# Designing a minibinder against a DUF2087 domain from Kocuria

The site on this DUF2087 domain-containing protein from Kocuria posed a problem of mixed chemistry. Aliphatic and aromatic side chains lay among aspartates, arginines and exposed loop backbone, so a binder had to cover nonpolar surface without stranding polar groups. All structures and outcomes described here are computational predictions, untested by experiment.

Target sequence: MPGLPVRWVDDVVAAVARRVVRPGEAVAESALNERLRMFVLDVAFFRRHAVDMGVLRRAPDGTRYELTED

Starting design, a helical minibinder of 76 residues: MSELLKKIIKAFEKLSEEEKKMYREIASDVGMSIEEFLKMFAEYAEEHGYSLPFEPEPKDPRAKIAFNILQNMLKQ

Predicted structure:
């Protein structure tokens, strides 16, 4: 195996995010947390990183999360 | 095969079929077989000196994510 590119982690984060939030869906934080619990132990950290890297965004009402569209 | 990778493979095989399918699909989304996917976690942890289940907290955000996913997969 070649060395570990740093980007594979971000690709995994995006893959998980796309499985827990559908395109066009706005998911409440509690529901998002429950869905993420299937994949990761520290949900809050994952969610924060997904927002920081731009795969998720907080909806305008500030209480929901959405996939960032291209 | 490293001892950590053997542990990860054994833990993966104990998962429910639904959980195995979930991880296989994530691996496929990132262009890997499940074997490559599991090996990536083991190699990353070994390269950075992280051991499970001792749960040292990595400083790098991406390392924290990888470690967190691995711990969830292992279901100690």
């Amino acid at each position: 195996m070649p060395g570990l590119p740093v980007r594979w982690v971000d690709d995994v984060v995006a893959a998980v995010a796309r499985r827990v939030v559908r395109p066009g869906e706005a998911v409440a934080e509690s529901a998002l947390n429950e869905r993420l619990r299937m994949f990761v132990l520290d949900v809050a950290f994952f969610r924060r990183h997904a927002v920081d890297m731009g795969v998720l965004r907080r909806a305008p009402d500030g209480t929901r999360y959405e996939l960032t569209e291209d | 095969m490293s001892e950590l990778l053997k542990k990860i493979i054994k833990a993966f095989e104990k998962l429910s079929e639904e959980e195995k399918k979930m991880y296989r699909e994530i691996a496929s989304d990132v262009g890997m077989s499940i074997e490559e996917f599991l090996k990536m976690f083991a190699e990353y942890a070994e390269e950075h000196g992280y051991s499970l289940p001792f749960e040292p907290e990595p400083k790098d955000p991406r390392a924290k994510i990888a470690f967190n996913i691995l711990q969830n997969m292992l279901k100690q």

A script chose the substitutions, all in the binder, and each variant was built on and compared with the best design so far. The residues named as their contact partners belong to the target.

## The aspartate and the nonpolar face

The first variant changed lysine 39 to glutamine, arginine 62 to leucine and isoleucine 65 to alanine. Lys39 had no steady partner, Arg62 formed a salt bridge with target Asp10, and Ile65 lay against Val9, Val13, Phe45, Phe46 and His49. The combination was computed to be unfavorable. Leucine could not form the salt bridge and alanine reached only His49, either of which might explain the result.

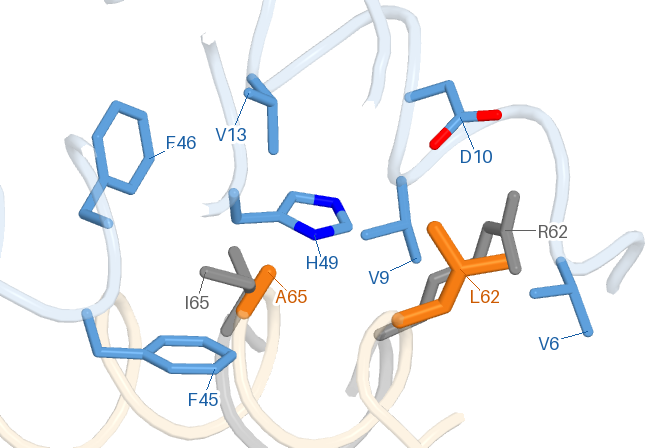
Arginine 62 to leucine and isoleucine 65 to alanine near target Asp10, Phe45 and His49, with old side chains gray, new ones orange and target residues blue. Here and below, any dashes link polar atoms that lie close in one sampled model; the discussion ignores those that don't recur across predictions.

Tyrosine 23 to phenylalanine was paired with isoleucine 26 to glutamate, both in binder helix 2. Tyr23 grazed target Met38 and Phe39, while Ile26 rested on Ala15, Val16, Arg19 and Phe39. This variant was predicted to bind far more weakly, and it could not be placed reliably on the target. Burying a carboxylate in a largely nonpolar patch was a plausible cause, although the lost tyrosine hydroxyl may also have mattered.

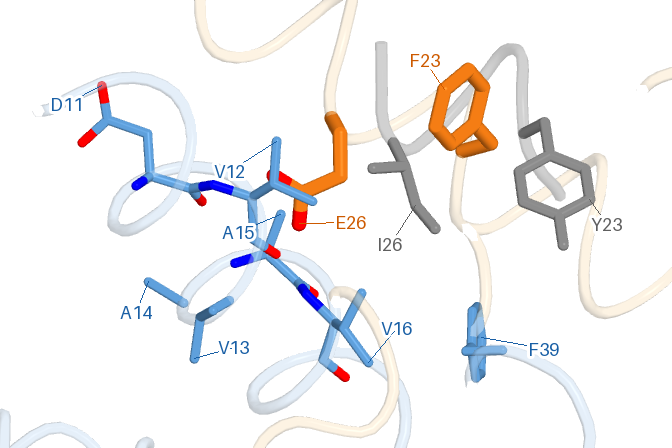
Isoleucine 26 to glutamate and tyrosine 23 to phenylalanine, laid onto the earlier design's pose near target Ala15, Val16 and Phe39.

Methionine 32 to glutamine altered a loop residue that brushed target Trp8, and arginine 62 to lysine altered the partner of Asp10. Together they were predicted to stabilize the complex, and both were carried forward. Gln32 hydrogen-bonded to Trp8 and Lys62 kept the salt bridge, suggesting that a polar contact had been added without sacrificing the charge pair.

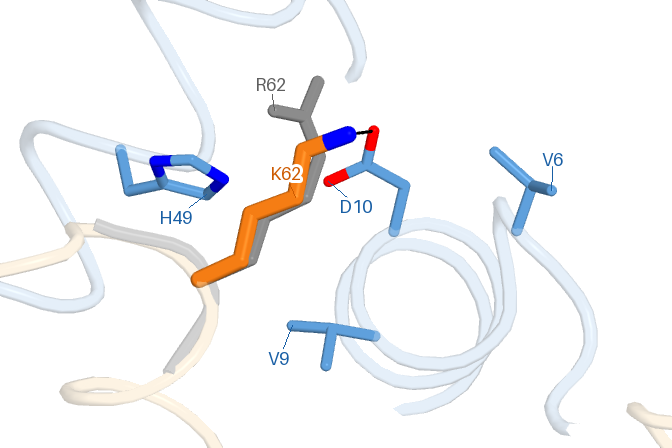
Arginine 62 to lysine beside target Val9 and Asp10.

Isoleucine 26 to valine shortened the side chain spanning target Ala15, Val16, Arg19 and Phe39, while phenylalanine 41 to tyrosine added a hydroxyl beside Trp8. The computed effect was strongly unfavorable. Val26 retained only Phe39, and Tyr41 found no new partner, so thinner packing or an unsatisfied hydroxyl may have been responsible.

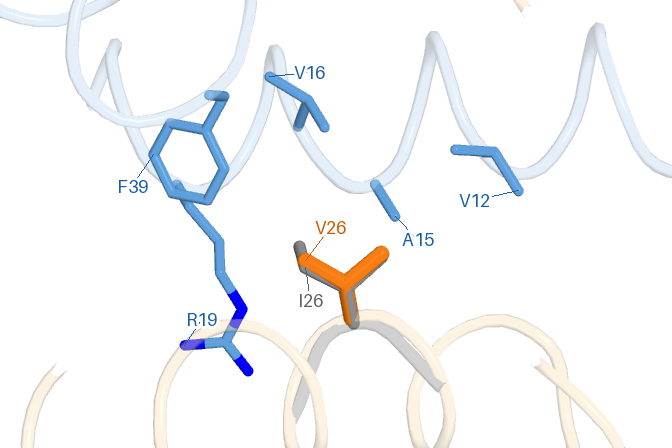
Isoleucine 26 to valine near target Ala15, Val16, Arg19 and Phe39.

## Around target Met38, Phe39 and Trp8

Methionine 22 to glycine came with asparagine 72 to serine. Met22 had covered target Met38 and Phe39, and Asn72 had touched Phe39 and Val40 and hydrogen-bonded to the Met38 backbone. Tighter binding was predicted, making this the best design so far. Ser72 lost the hydrogen bond, but binder Tyr23 now bonded to that backbone, and binder Glu18 and Glu19 met Met38. Removing bulk may have let helix 2 settle closer.

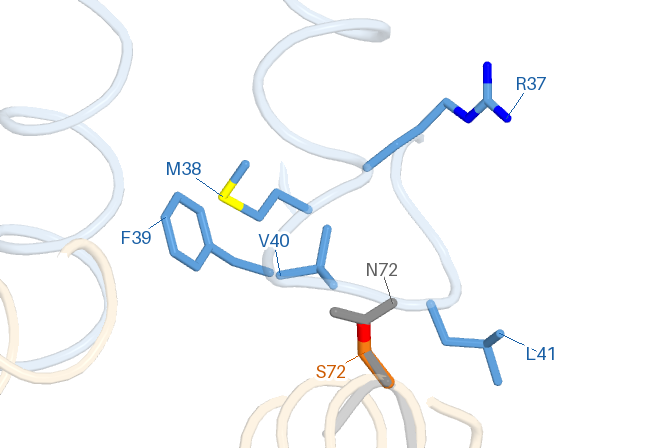
Asparagine 72 to serine beside target Met38, Phe39 and Val40.

Another variant combined glutamate 18 to aspartate, tyrosine 23 to isoleucine and isoleucine 65 to leucine. Glu18 and Tyr23 both engaged target Met38, and Ile65 touched Val9, Phe45, Phe46 and His49. The set was predicted to destabilize the complex greatly. Neither Asp18 nor Ile23 held a steady contact, and Leu65 exchanged Val9 for Val13. The shorter helix 2 side chains probably fell short of the target.

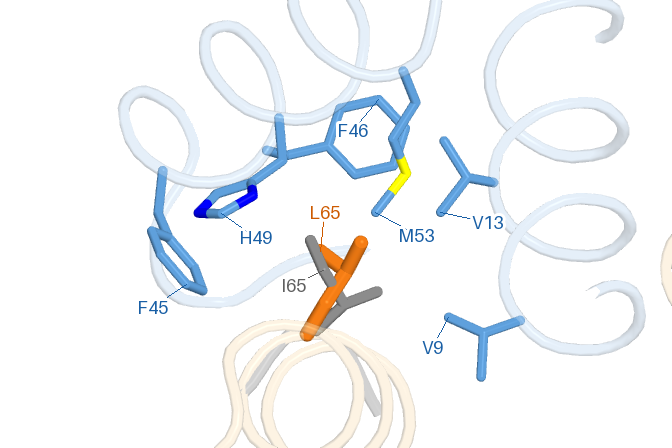
Isoleucine 65 to leucine among target Val9, Val13, Phe45, Phe46 and His49.

Methionine 40 to arginine replaced a residue lying on target Leu4, Pro5 and Trp8, and lysine 75 to leucine replaced one without a steady partner. Predicted binding weakened. Although Leu75 reached Leu41, Arg40 lost Pro5, perhaps because a charged side chain suited this nonpolar corner poorly.

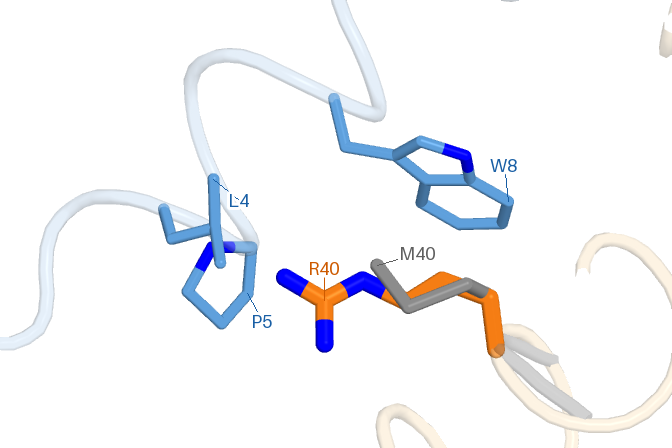
Methionine 40 to arginine beside target Leu4, Pro5 and Trp8.

Tyrosine 23 to methionine, glutamine 32 to leucine and alanine 66 to leucine were then tried together. Tyr23 hydrogen-bonded to the target's Met38 backbone and Gln32 to Trp8, while Ala66 only skimmed Val9. The result was computed to be very unfavorable. Leu66 gained packing against Trp8 and Val9, but this apparently could not offset the loss of both hydrogen bonds.

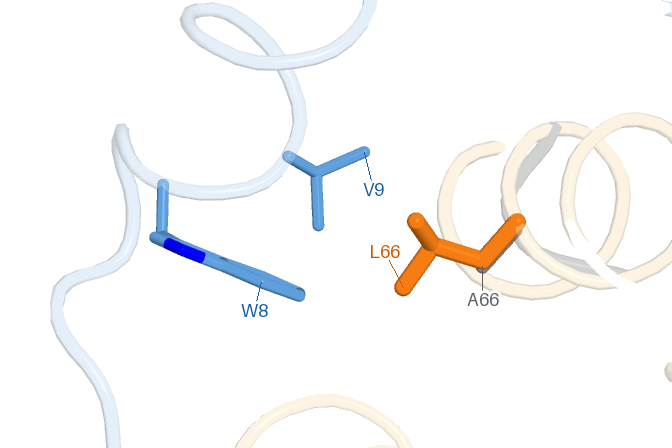
Alanine 66 to leucine beside target Trp8 and Val9.

Tyrosine 23 to tryptophan accompanied isoleucine 26 to valine. Both old residues touched target Phe39, with Tyr23 also bonding to the Met38 backbone and Ile26 meeting Val16. The pair was predicted to destabilize the complex. Val26 kept both partners and Trp23 stayed on Phe39, but the hydrogen bond disappeared, suggesting that an aromatic ring alone did not replace tyrosine.

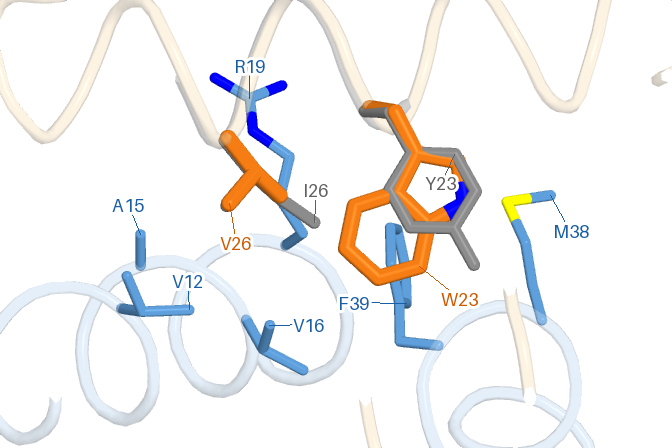
Tyrosine 23 to tryptophan and isoleucine 26 to valine near target Val16, Met38 and Phe39.

## Binder helix 2 and its neighbors

Glutamate 19 to threonine, glutamate 25 to aspartate and lysine 75 to glutamate formed the next variant. Glu19 touched target Met38, Glu25 paired with Arg19, and Lys75 had no steady contact. The variant was predicted to bind more tightly and became the best design so far. Thr19 and Asp25 kept those partners, and Glu75 grazed Leu41. Binder Asn68 gained a hydrogen bond to the Leu41 backbone, and the hydrogen bond from Tyr23 moved to the Phe39 backbone. These shifts did not single out any one substitution.

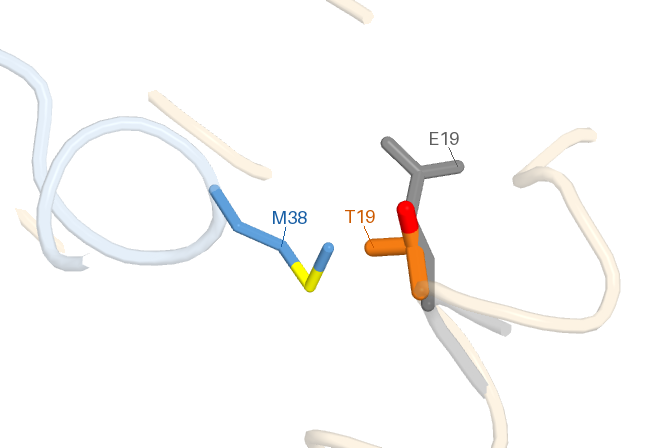
Glutamate 19 to threonine beside target Met38.

Tyrosine 23 to leucine was combined with methionine 40 to arginine. Tyr23 both packed against and hydrogen-bonded to target Phe39, and Met40 covered Leu4, Pro5 and Trp8. Much weaker binding was predicted. Leu23 could not make the hydrogen bond and Arg40 kept only Trp8, so two separate anchors had probably been loosened.

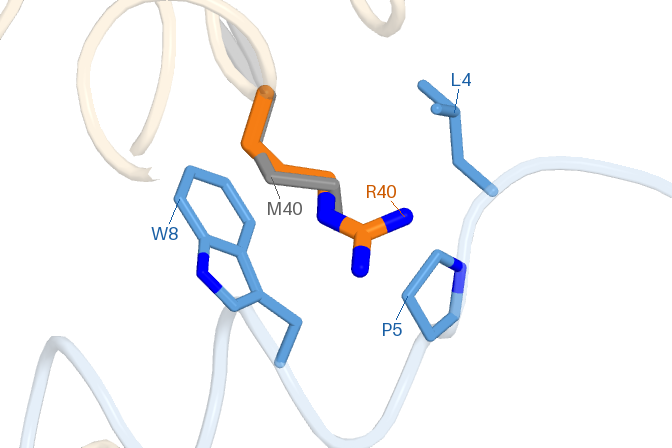
Methionine 40 to arginine near target Leu4, Pro5 and Trp8.

Glycine 22 to arginine put bulk where the binder scarcely met target Arg19 and Phe39, while phenylalanine 37 to valine removed a ring from Trp8 and Val12. These substitutions were predicted to destabilize the complex severely. Arg22 reached Met38 and Phe39, but binder Glu18 and Thr19 left Met38, and Val37 lost Val12. Crowding at one position and a cavity at the other were both plausible.

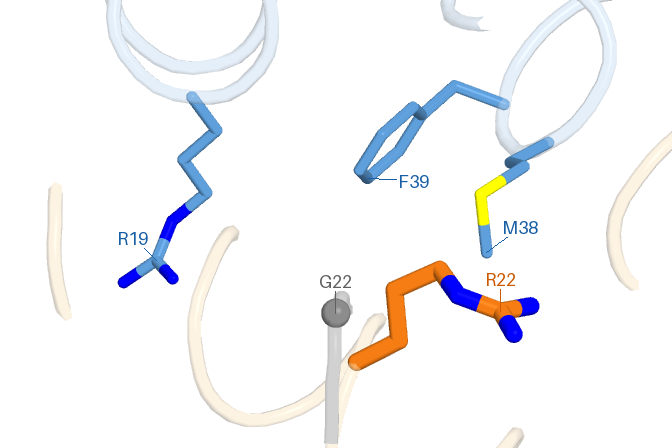
Glycine 22 to arginine among target Arg19, Met38 and Phe39.

Isoleucine 26 to valine returned, this time with glutamate 43 to leucine. Ile26 again spanned target Ala15, Val16, Arg19 and Phe39, whereas Glu43 hardly reached Leu4. The outcome was computed to be unfavorable. Leu43 settled against Leu4, but Val26 lost Ala15 and Arg19, consistent with valine being too small here.

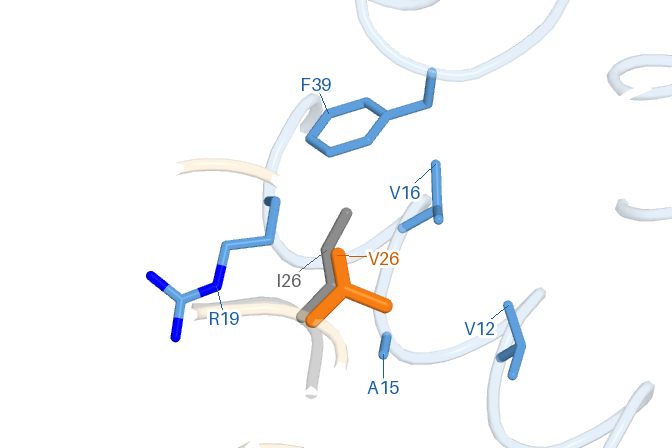
Isoleucine 26 to valine near target Ala15, Val16, Arg19 and Phe39.

## Binder helix 4 and the target loop

Methionine 40 to leucine and isoleucine 65 to valine were conservative substitutions of residues covering, respectively, target Leu4, Pro5 and Trp8, and Val9, Phe45, Phe46 and His49. The variant was predicted to bind more weakly. Leu40 lost Pro5, and Val65 gave up Val9 and Phe45 while gaining Val13. Shape therefore seemed to matter as well as hydrophobicity.

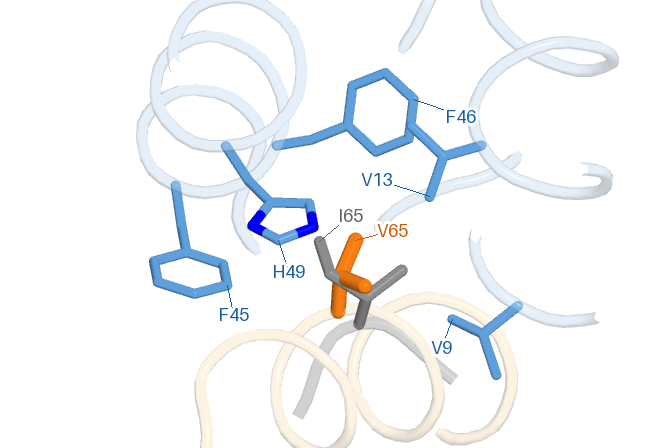
Isoleucine 65 to valine among target Val9, Val13, Phe45, Phe46 and His49.

Isoleucine 69 to glutamine was paired with serine 72 to asparagine. Ile69 lightly touched target Val12, Phe39 and Val40, and Ser72 sat against Val40 and Leu41. The computed effect was highly unfavorable, and no reliable binding arrangement emerged. Because earlier designs had accommodated Asn72, the polar Gln69 in nonpolar surroundings was the likelier cause, though it was never tried alone.

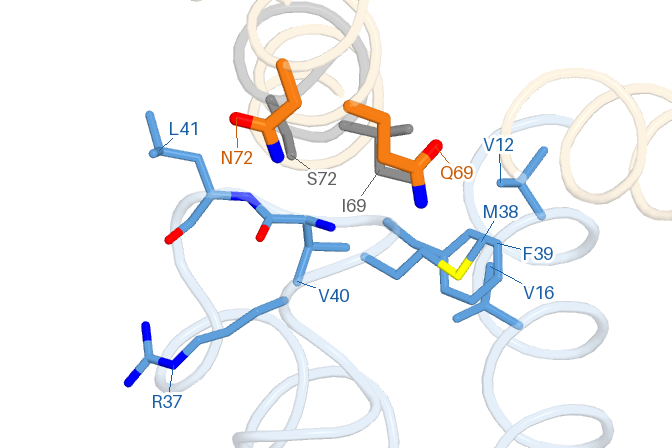
Isoleucine 69 to glutamine and serine 72 to asparagine near target Val12, Phe39, Val40 and Leu41.

Lysine 62 to leucine and asparagine 68 to tyrosine altered two polar contacts, the salt bridge to target Asp10 and the side-chain hydrogen bonds to the backbone of Leu41 and Asp42. The change was predicted to destabilize the complex. Both interactions vanished, although the main chain of Tyr68 still bonded to Leu41. Its new packing against Phe45 was apparently insufficient compensation.

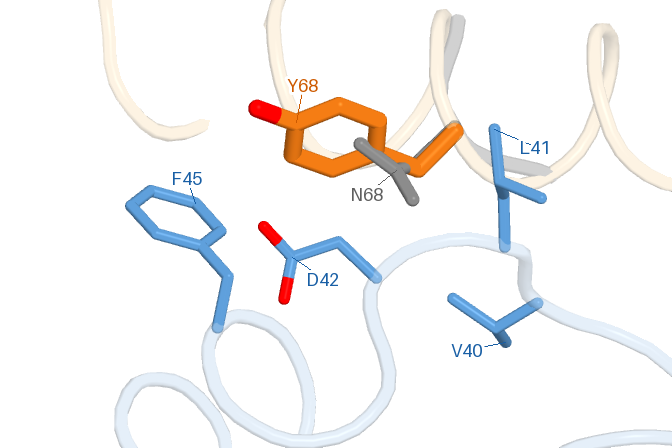
Asparagine 68 to tyrosine beside target Leu41, Asp42 and Phe45.

Threonine 19 to lysine was tried with tyrosine 23 to leucine. Thr19 rested on target Met38, and Tyr23 hydrogen-bonded to the Phe39 backbone. Predicted binding was weaker. Lys19 added a hydrogen bond to the Met38 backbone, but Leu23 made none, and binder Gln76 lost its own bond to Met38. The missing tyrosine was again a likely contributor.

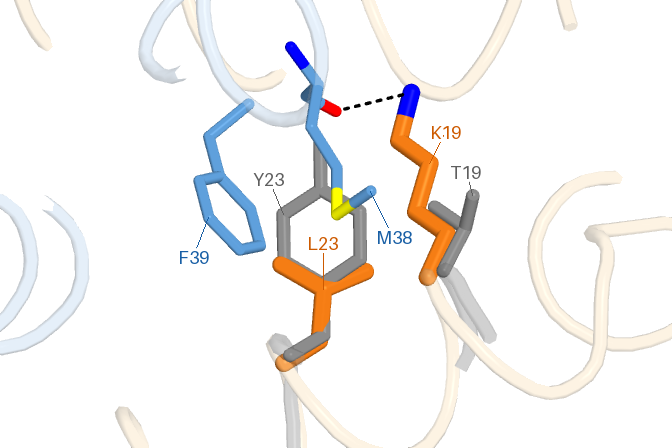
Threonine 19 to lysine and tyrosine 23 to leucine beside target Met38 and Phe39.

## The resulting interface

The best design overall carried Thr19, Gly22, Asp25, Gln32, Lys62, Ser72 and Glu75. It was predicted to bind far more tightly than the starting design, with a confidently modelled interface.

Final design: MSELLKKIIKAFEKLSEETKKGYRDIASDVGQSIEEFLKMFAEYAEEHGYSLPFEPEPKDPKAKIAFNILQSMLEQ

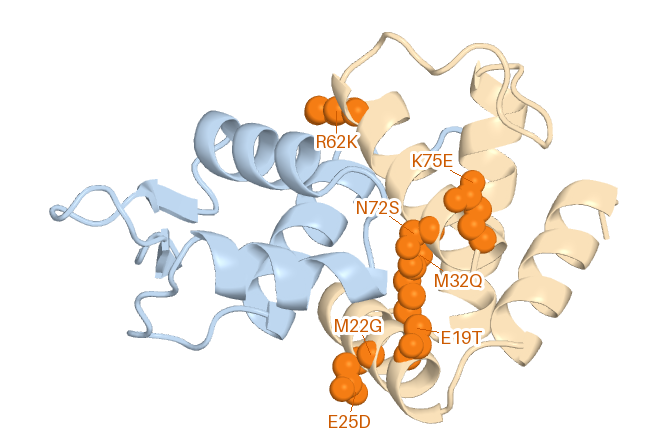
The whole final complex, with the target pale blue, the binder pale orange and side chains that differ from the start shown as orange spheres.

Because substitutions always came in groups, preferences at single positions remained inferences. The predictions favored a closely fitted nonpolar core, with binder Ile26 on target Val16 and Phe39, Ile65 between Val9 and Phe46, and Met40, Phe37 and Phe41 around Trp8. Around that core they favored specific polar partners: binder Tyr23 and Asn68 for the backbone from target Phe39 to Asp42, Gln32 for Trp8, a positive residue at binder position 62 for Asp10, and carboxylates at 25 and 29 for the target's arginines. Small residues appeared to suit binder positions 22 and 72. The predictions weighed against replacing Tyr23, shortening or reshaping the core side chains, placing charged or polar groups at binder positions 26, 40 or 69, and trading hydrogen bonds or salt bridges for nonpolar bulk.